Q: The target is a 4Fe-4S ferredoxin-type domain-containing protein from Chloroflexota, and the binder is a nanobody, numbered sequentially along its chain.

Target: MSKLFKQEPVLLHKTGPQVIQEINACIGCNECLLACPALAEPITIDRLNHETIAGSISPAVARFARTCYQCGACVSPCPVGLHRDAMMMWLKVRLIRDDWGG

Starting nanobody: QVQLQESGGGLVQAGGSLRLSCAASGRTSSISTMGWFRQAPGTEREFVAAIRWIYGPTYYADSVKGRFTISIDKAKNTVYLQMNSLKPEDTAVYYCAAYAEIEPGRYSSYWGQGTQVTVSS

Here is the predicted structure of the unmutated complex.
Amino acid sequence: MSKLFKQEPVLLHKTGPQVIQEINACIGCNECLLACPALAEPITIDRLNHETIAGSISPAVARFARTCYQCGACVSPCPVGLHRDAMMMWLKVRLIRDDWGG
Amino acid sequence: QVQLQESGGGLVQAGGSLRLSCAASGRTSSISTMGWFRQAPGTEREFVAAIRWIYGPTYYADSVKGRFTISIDKAKNTVYLQMNSLKPEDTAVYYCAAYAEIEPGRYSSYWGQGTQVTVSS
């Protein structure tokens, strides 16, 4: 136990402020979305960033978030080192919570 | 399609300054972000600076913050990198990149041929 650091799942640890902080560092290049094997419809990184932290999520972004299989392919092409996979998990959790109440 | 031409590289002593230029031509109205990357031999290409094309915020790698400034001349479709207080560690080939919307919701990247910056001690 003395050397074991207990962690909650890393993706669930990102708070809203942490996600906002990473989104503010995004340069808008779209390299992450270009690398995504699950992206089926035209979604820009600017739209995804906005809807990730805004109060409403369009049907297209919601479908993308639900389709994302958390493979992490979006991480390595990011020139500024953002954890887009963790941001996608945060968005998925938000969608489930929104649907859960309904 | 976008074509990029870098210029302004060269040899400079540590502590000196250089200004790199990157002139964009072709379908420049589709550009959303321009930036600079660099690569030293045997290393991976690394991000240096970027600017959102119109009123965009600027972005910098931690290693260059406070020393480098990215700016834009919209009339010339040109982005600049002012590099001050240069260090030997800044020695690299500097590449200009442009990220452009080729169709609604779809992007592509375009790259220049690179310009050498060498900083001697």

A: Every structure and binding outcome here is a computed prediction, not a measurement.

Q: In the nanobody's CDR3, Y99 rests against the target's C29 and E31, and S109 hydrogen-bonds to E31. Should Y99F/S109E be predicted to bind worse than the starting design?

A: Yes, far worse, with no reliable placement on the target. Glutamate at 109 would put a negative charge beside the target's acidic E31, so repulsion is a plausible cause, though the two substitutions are not separated here. The starting design remains the incumbent, the best so far, on which each candidate is built.

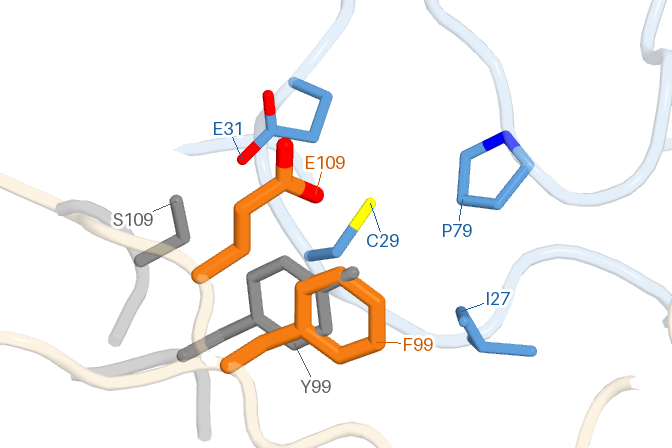
Y99F/S109E near target I27, C29, E31 and P79, with old side chains gray, new ones orange and target residues blue. These views use one predicted model apiece and draw its polar contacts as dashes; the description keeps to bonds found in a majority of the models.

Q: T33 in CDR1 packs against the target's I27 and hydrogen-bonds to its backbone. In what direction, if any, would T33V/Y99P, which also replaces the ring against C29 and E31, move predicted binding?

A: Sharply downward, leaving no trustworthy pose. Valine has threonine's shape without its hydroxyl, while proline removes an aromatic ring and constrains the backbone. Either could be responsible.

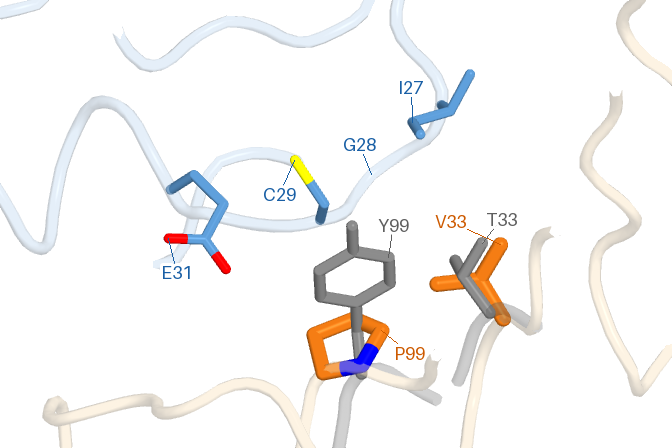
T33V/Y99P laid onto the incumbent's pose, with target I27, G28, C29 and E31.

Q: S32 in CDR1 only grazes the target's G28, and G105 in CDR3 only grazes its P42, I43 and T44. Does S32M/G105M leave modelled binding intact?

A: No, it impairs it. M105 packs against all three of those residues, and M32 lightly brushes the target's G28, C29 and N30, but the binder's S109 loses its hydrogen bond to E31. The added bulk may shift the binder enough to cost more than the new packing gains.

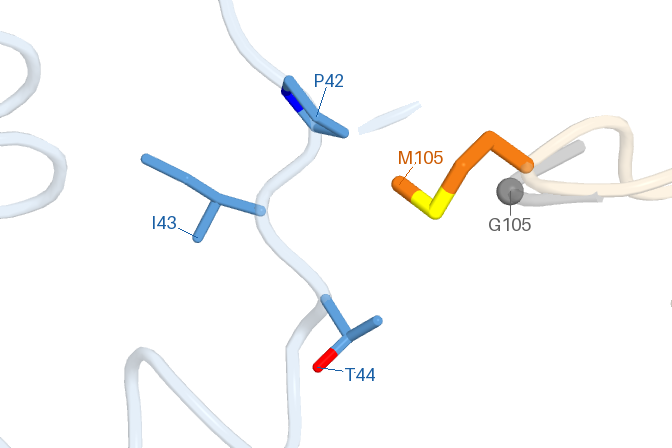
S32M/G105M at position 105, with target P42, I43 and T44 and the old binder laid onto the new pose.

Q: Is it true that S32K/T33V, changing the CDR1 residues beside the target's G28 and I27, would leave predicted binding unaffected?

A: No, it would drop steeply, and the complex is no longer modelled with confidence. Both candidates containing T33V fare this way, which casts suspicion on the missing hydroxyl. The long, charged lysine could also contribute.

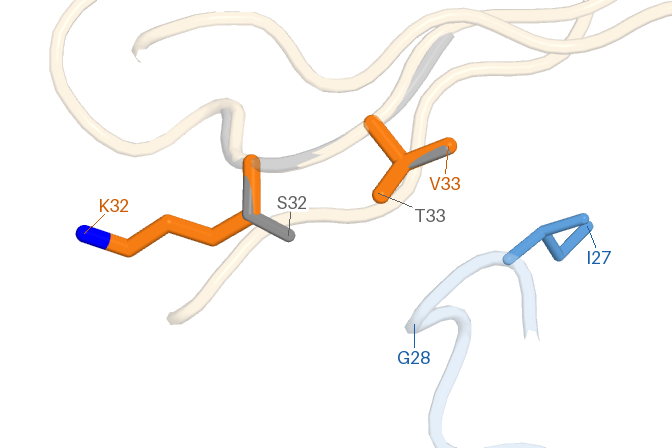
S32K/T33V laid onto the incumbent's pose, with target I27 and G28.

Q: T33L alone replaces the threonine that both packs on the target's I27 and bonds to its backbone. Is this candidate expected to bind more tightly than the incumbent?

A: No, less tightly. Leucine still packs on I27 and reaches the target's C29, but the hydrogen bond is gone, and the binder's Y59 loses touch with the target's A25. Extra hydrophobic contact apparently cannot replace threonine's polar fit.

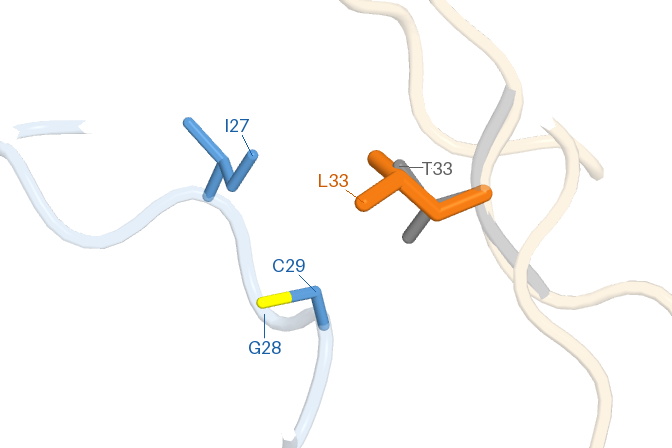
T33L with target I27, G28 and C29, the old binder laid onto the new pose.

Q: A50 in CDR2 touches the target's I27, and Y107 in CDR3 lies against its N30 and T44. Should we expect A50G/Y107K to bind worse than the incumbent?

A: Yes, much worse, and no dependable pose emerges. Glycine removes the methyl group touching I27, and lysine trades a broad ring for a flexible, charged chain. Both could thin out the packing, and their shares are unknown.

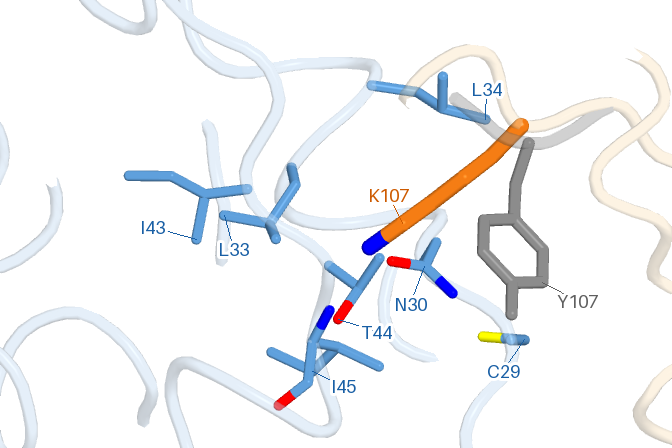
A50G/Y107K at position 107, laid onto the incumbent's pose, with target N30, L33, L34 and T44.

Q: Which way, if at all, would A50F/Y107R move predicted binding, at those same contacts with the target's I27, N30 and T44?

A: Far downward, with the binder's placement again uncertain. Phenylalanine may be too large for the space alanine occupies beside I27. But this candidate and the previous one both put a positive charge at 107, so neither reveals what position 50 tolerates by itself.

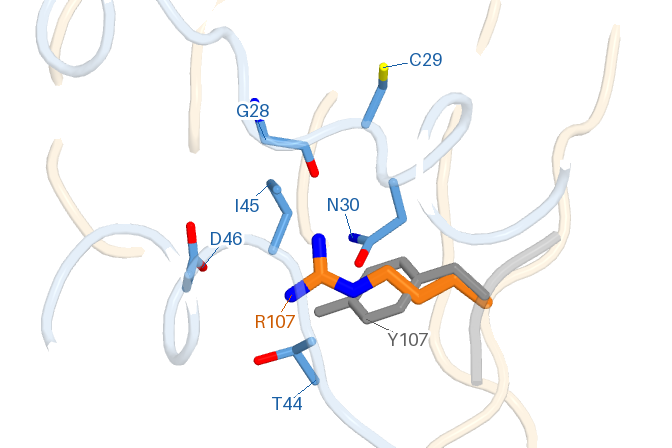
A50F/Y107R at position 107, laid onto the incumbent's pose, with target N30, T44 and D46.

Q: Y59 in CDR2 covers the target's A25, C26 and I27 and hydrogen-bonds to the backbone of C26. Does Y59N preserve binding in the prediction?

A: No, it weakens it. Asparagine bonds to the backbone of A25 instead and packs only on I27. The binder's R52 gains packing on I27 and backbone hydrogen bonds to C26 and I27, yet these do not compensate. Tyrosine's broad coverage of this stretch probably matters.

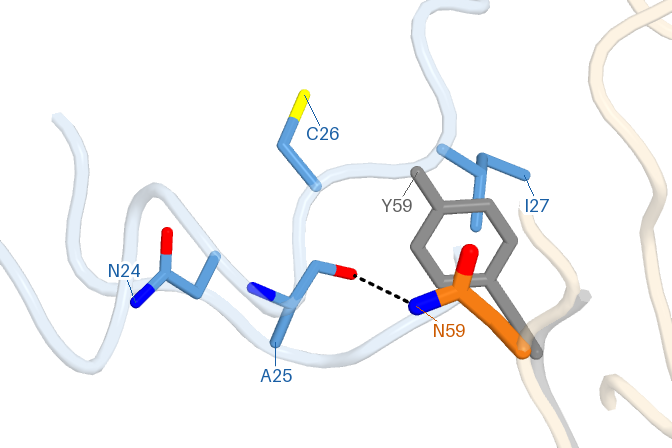
Y59N with target N24, A25, C26 and I27.

Q: Would T33D, at the residue bonded to the target's I27 backbone, leave computed binding unaffected?

A: No, it would fall a long way, with no credible bound pose. Aspartate is polar, but it normally cannot donate a hydrogen bond as threonine's hydroxyl can, and burying its charge beside isoleucine is likely costly.

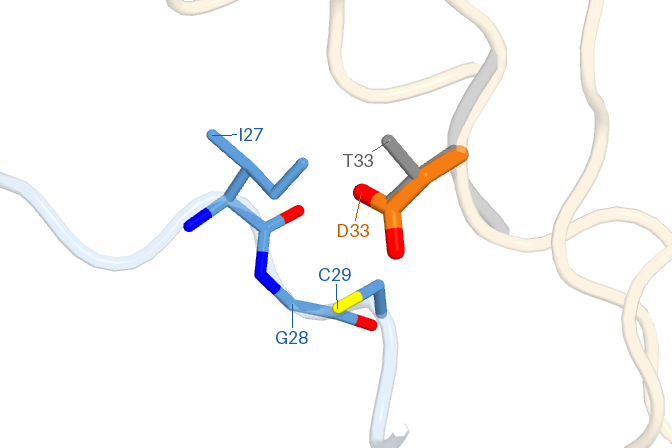
T33D laid onto the incumbent's pose, with target I27, G28 and C29.

Q: Y99M replaces the CDR3 ring lying against the target's C29 and E31. Is it predicted to bind more tightly than the incumbent?

A: No, far less tightly, and the pose becomes unreliable. Methionine is hydrophobic but flexible, which suggests that this site needs the flat, rigid surface of a ring.

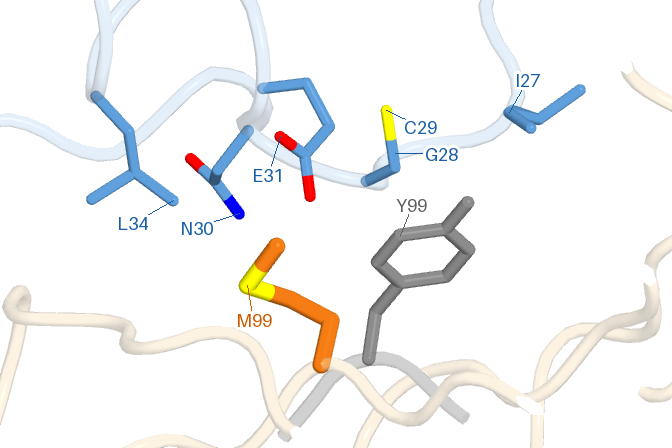
Y99M with target I27, C29, E31 and L34.

Q: G105 skims the target's P42, I43 and T44, while S109 bonds to its E31. Should G105D/S109A come out worse than the incumbent in predicted binding?

A: Yes, worse. D105 packs on P42 alone, and A109 hardly reaches E31. Losing the hydrogen bond is a reasonable explanation, although replacing a flexible glycine with a charged residue could hurt too.

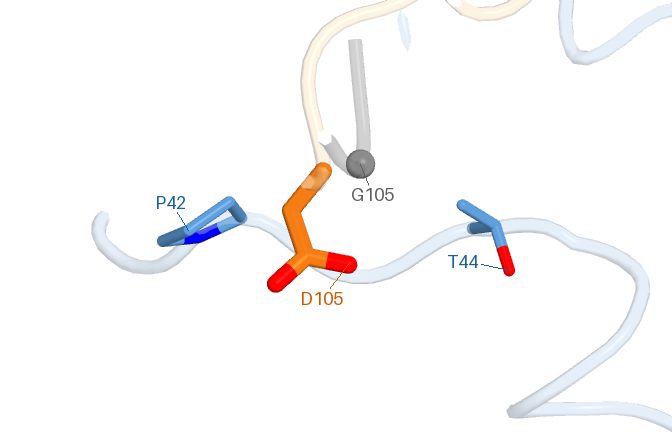
G105D/S109A at position 105, with target P42 and T44.

Q: T33 and Y59 both touch the target's I27, and they bond to the backbones of I27 and C26 respectively. Where would T33S/Y59R take modelled binding?

A: Steeply down, without a convincing pose. Serine keeps the hydroxyl but drops threonine's methyl group, and arginine replaces the ring covering A25 through I27. Packing around I27 may suffer from both sides, so this does not show whether serine alone would do.

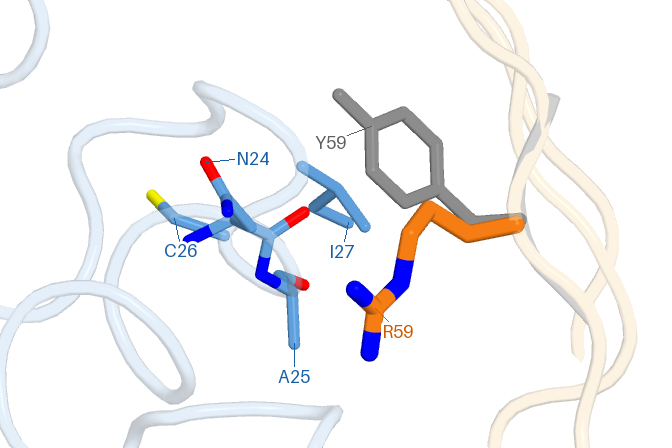
T33S/Y59R at position 59, laid onto the incumbent's pose, with target A25, C26 and I27.

Q: R52 in CDR2 forms a salt bridge with the target's D46. Does R52K leave predicted binding intact?

A: No, it impairs it. Lysine keeps the salt bridge, but the binder's Y59 loses its hydrogen bond to the C26 backbone. Charge alone seems insufficient, and arginine's longer, flat-ended side chain may help hold the neighboring contacts in place.

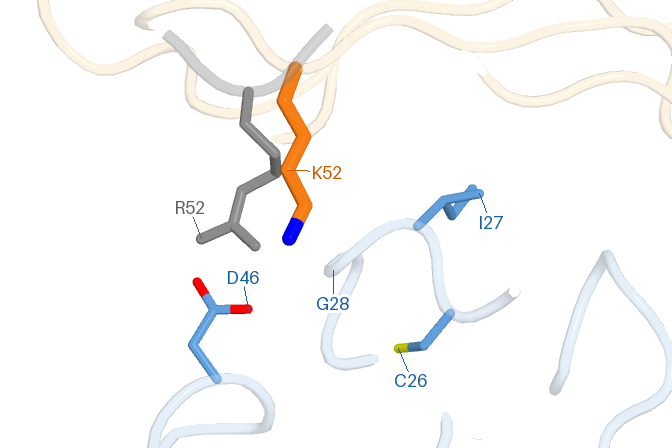
R52K with target C26, I27, G28 and D46.

Q: Take Y99, against the target's C29 and E31, and S109, bonded to E31. Is it true that Y99F/S109H would make no difference to predicted binding?

A: No, it would rise, and this candidate becomes the incumbent. F99 keeps both contacts, while H109 hydrogen-bonds to E31 and also packs against it. Elsewhere, the binder's S32 and T33 gain hydrogen bonds to the target's G28 backbone, and Y107 gains contact with its L33.

The comparison with Y99F/S109E is useful because only position 109 differs. Histidine is greatly favored over glutamate, probably because it can donate a hydrogen bond to E31 without bringing a like charge. Whether Y99F helps or is merely tolerated remains open.

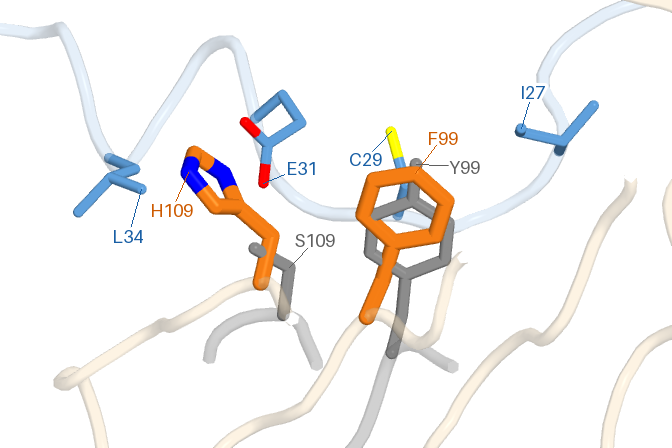
Y99F/S109H with target I27, C29, E31 and L34.

Q: In this incumbent, S32 bonds to the target's G28 backbone, and R52 packs on G28 while pairing with D46. Is S32G/R52N expected to bind more tightly?

A: No, much less tightly, and no pose can be trusted. Glycine has no hydroxyl to offer, and asparagine is too short and lacks the charge to stand in for arginine. The loss of the salt bridge is a likely factor, but neither substitution is isolated.

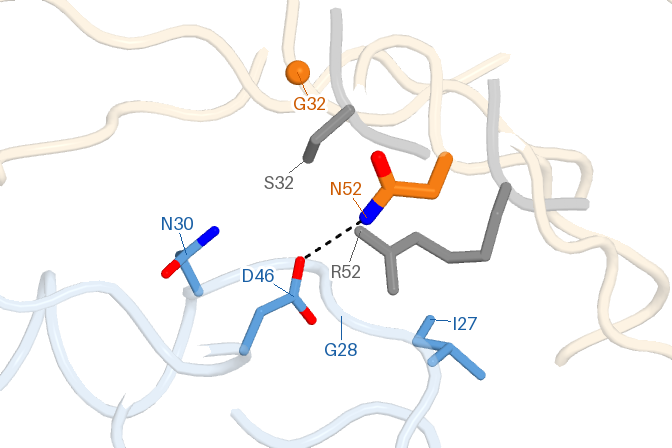
S32G/R52N with target I27, G28, N30 and D46.

Q: Y107 now packs on the target's N30, L33 and L34 and hydrogen-bonds to the backbone of I43. Should Y107F be predicted to bind worse than the incumbent?

A: No, it should bind better, and it is carried forward alongside Y99F/S109H. Phenylalanine gives up the hydrogen bond but keeps all three packing contacts and adds T44. The framework residue F47 also gains contact with the target's P79. A nonpolar ring may settle better beside the two leucines once there is no hydroxyl to accommodate, so a hydrogen bond is not always worth keeping.

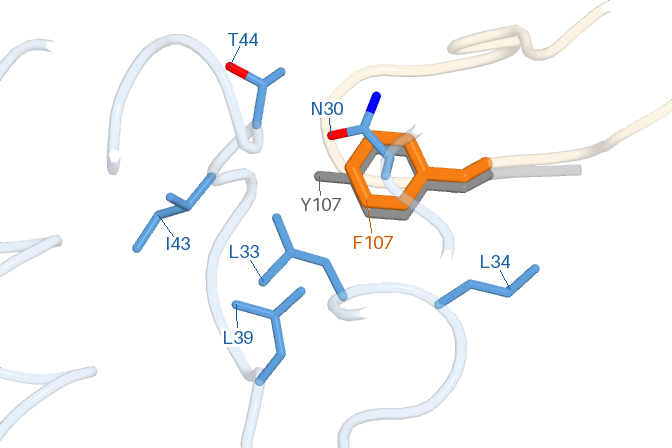
Y107F with target N30, L33, L34, I43 and T44.

Q: T33 now bonds to the backbones of the target's I27 and G28 while packing on I27. In what direction, if any, would T33N move computed binding?

A: Strongly downward, with no well-defined complex. Asparagine can donate hydrogen bonds, but its amide reaches farther and it lacks threonine's methyl group. Together with T33L and T33D, this suggests the site needs a particular shape as well as polarity.

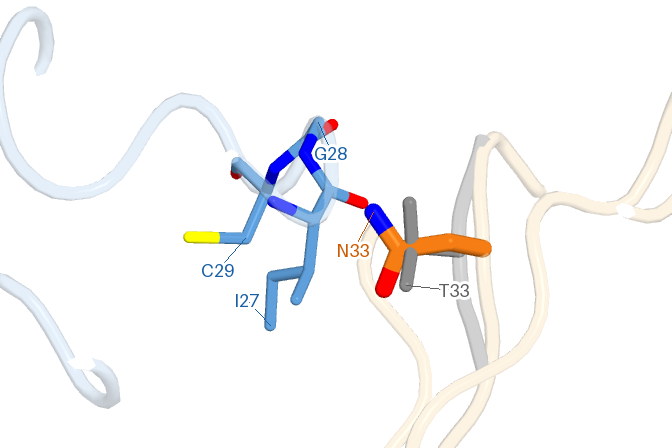
T33N laid onto the incumbent's pose, with target I27, G28 and C29.

Q: Y59 still spans the target's A25 through I27 and bonds to the C26 backbone, and G105 grazes its P42 and I43. Does Y59V/G105V keep predicted binding intact?

A: No, it impairs it greatly. V59 retains only the I27 contact, V105 packs on P42, and the binder's S32 loses its bond to the G28 backbone. The reduced coverage at 59 echoes Y59N, though a branched residue in place of glycine may also strain CDR3.

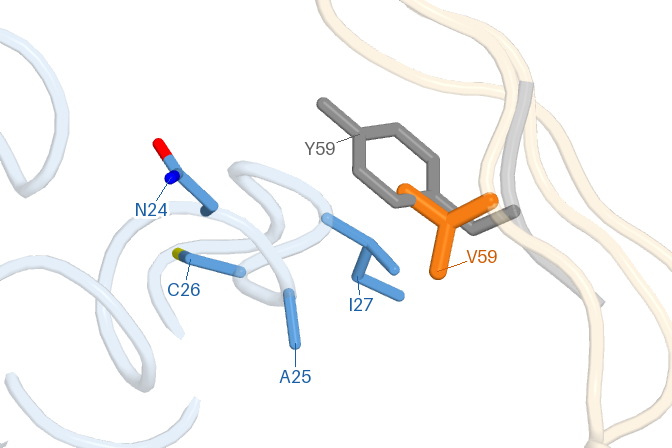
Y59V/G105V at position 59, with target A25, C26 and I27.

Q: Which design is best overall?

A: The one carrying Y99F/Y107F/S109H, all in CDR3. It is predicted to bind far better than the starting design, with a confidently modelled interface.

Final nanobody: QVQLQESGGGLVQAGGSLRLSCAASGRTSSISTMGWFRQAPGTEREFVAAIRWIYGPTYYADSVKGRFTISIDKAKNTVYLQMNSLKPEDTAVYYCAAFAEIEPGRFSHYWGQGTQVTVSS

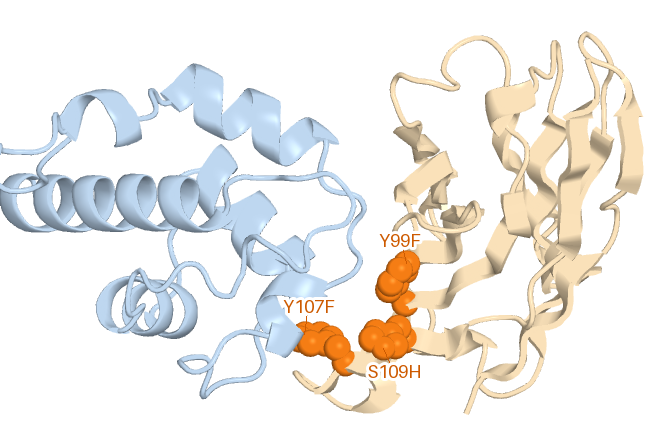
The whole final complex, with the target pale blue, the binder pale orange and the side chains at Y99F, Y107F and S109H as orange spheres.

Q: What does this target want from a binder?

A: The predictions favor a close fit around the target's A25 through G28. The binder supplies threonine at 33, combining compact packing with backbone hydrogen bonds, and tyrosine at 59 for broad coverage. S32 bonds to the G28 backbone and A50 touches I27, though neither is changed alone. Arginine is preferred to lysine at 52, opposite the target's D46. The framework's F37 and F47, never varied, cover the target's P79, with F47 also reaching I27 and V80.

In CDR3, the predictions favor an aromatic ring at 99 against the target's C29 and E31, phenylalanine at 107 against its N30, L33, L34 and T44, and a hydrogen-bond donor at 109 facing E31, with histidine in the best design.

They argue against replacing T33, shrinking Y59, removing the ring at 99 or putting an acid opposite E31. Positive charges at 107 and side chains at G105 also appear only in candidates with weaker predicted binding, although always alongside another substitution.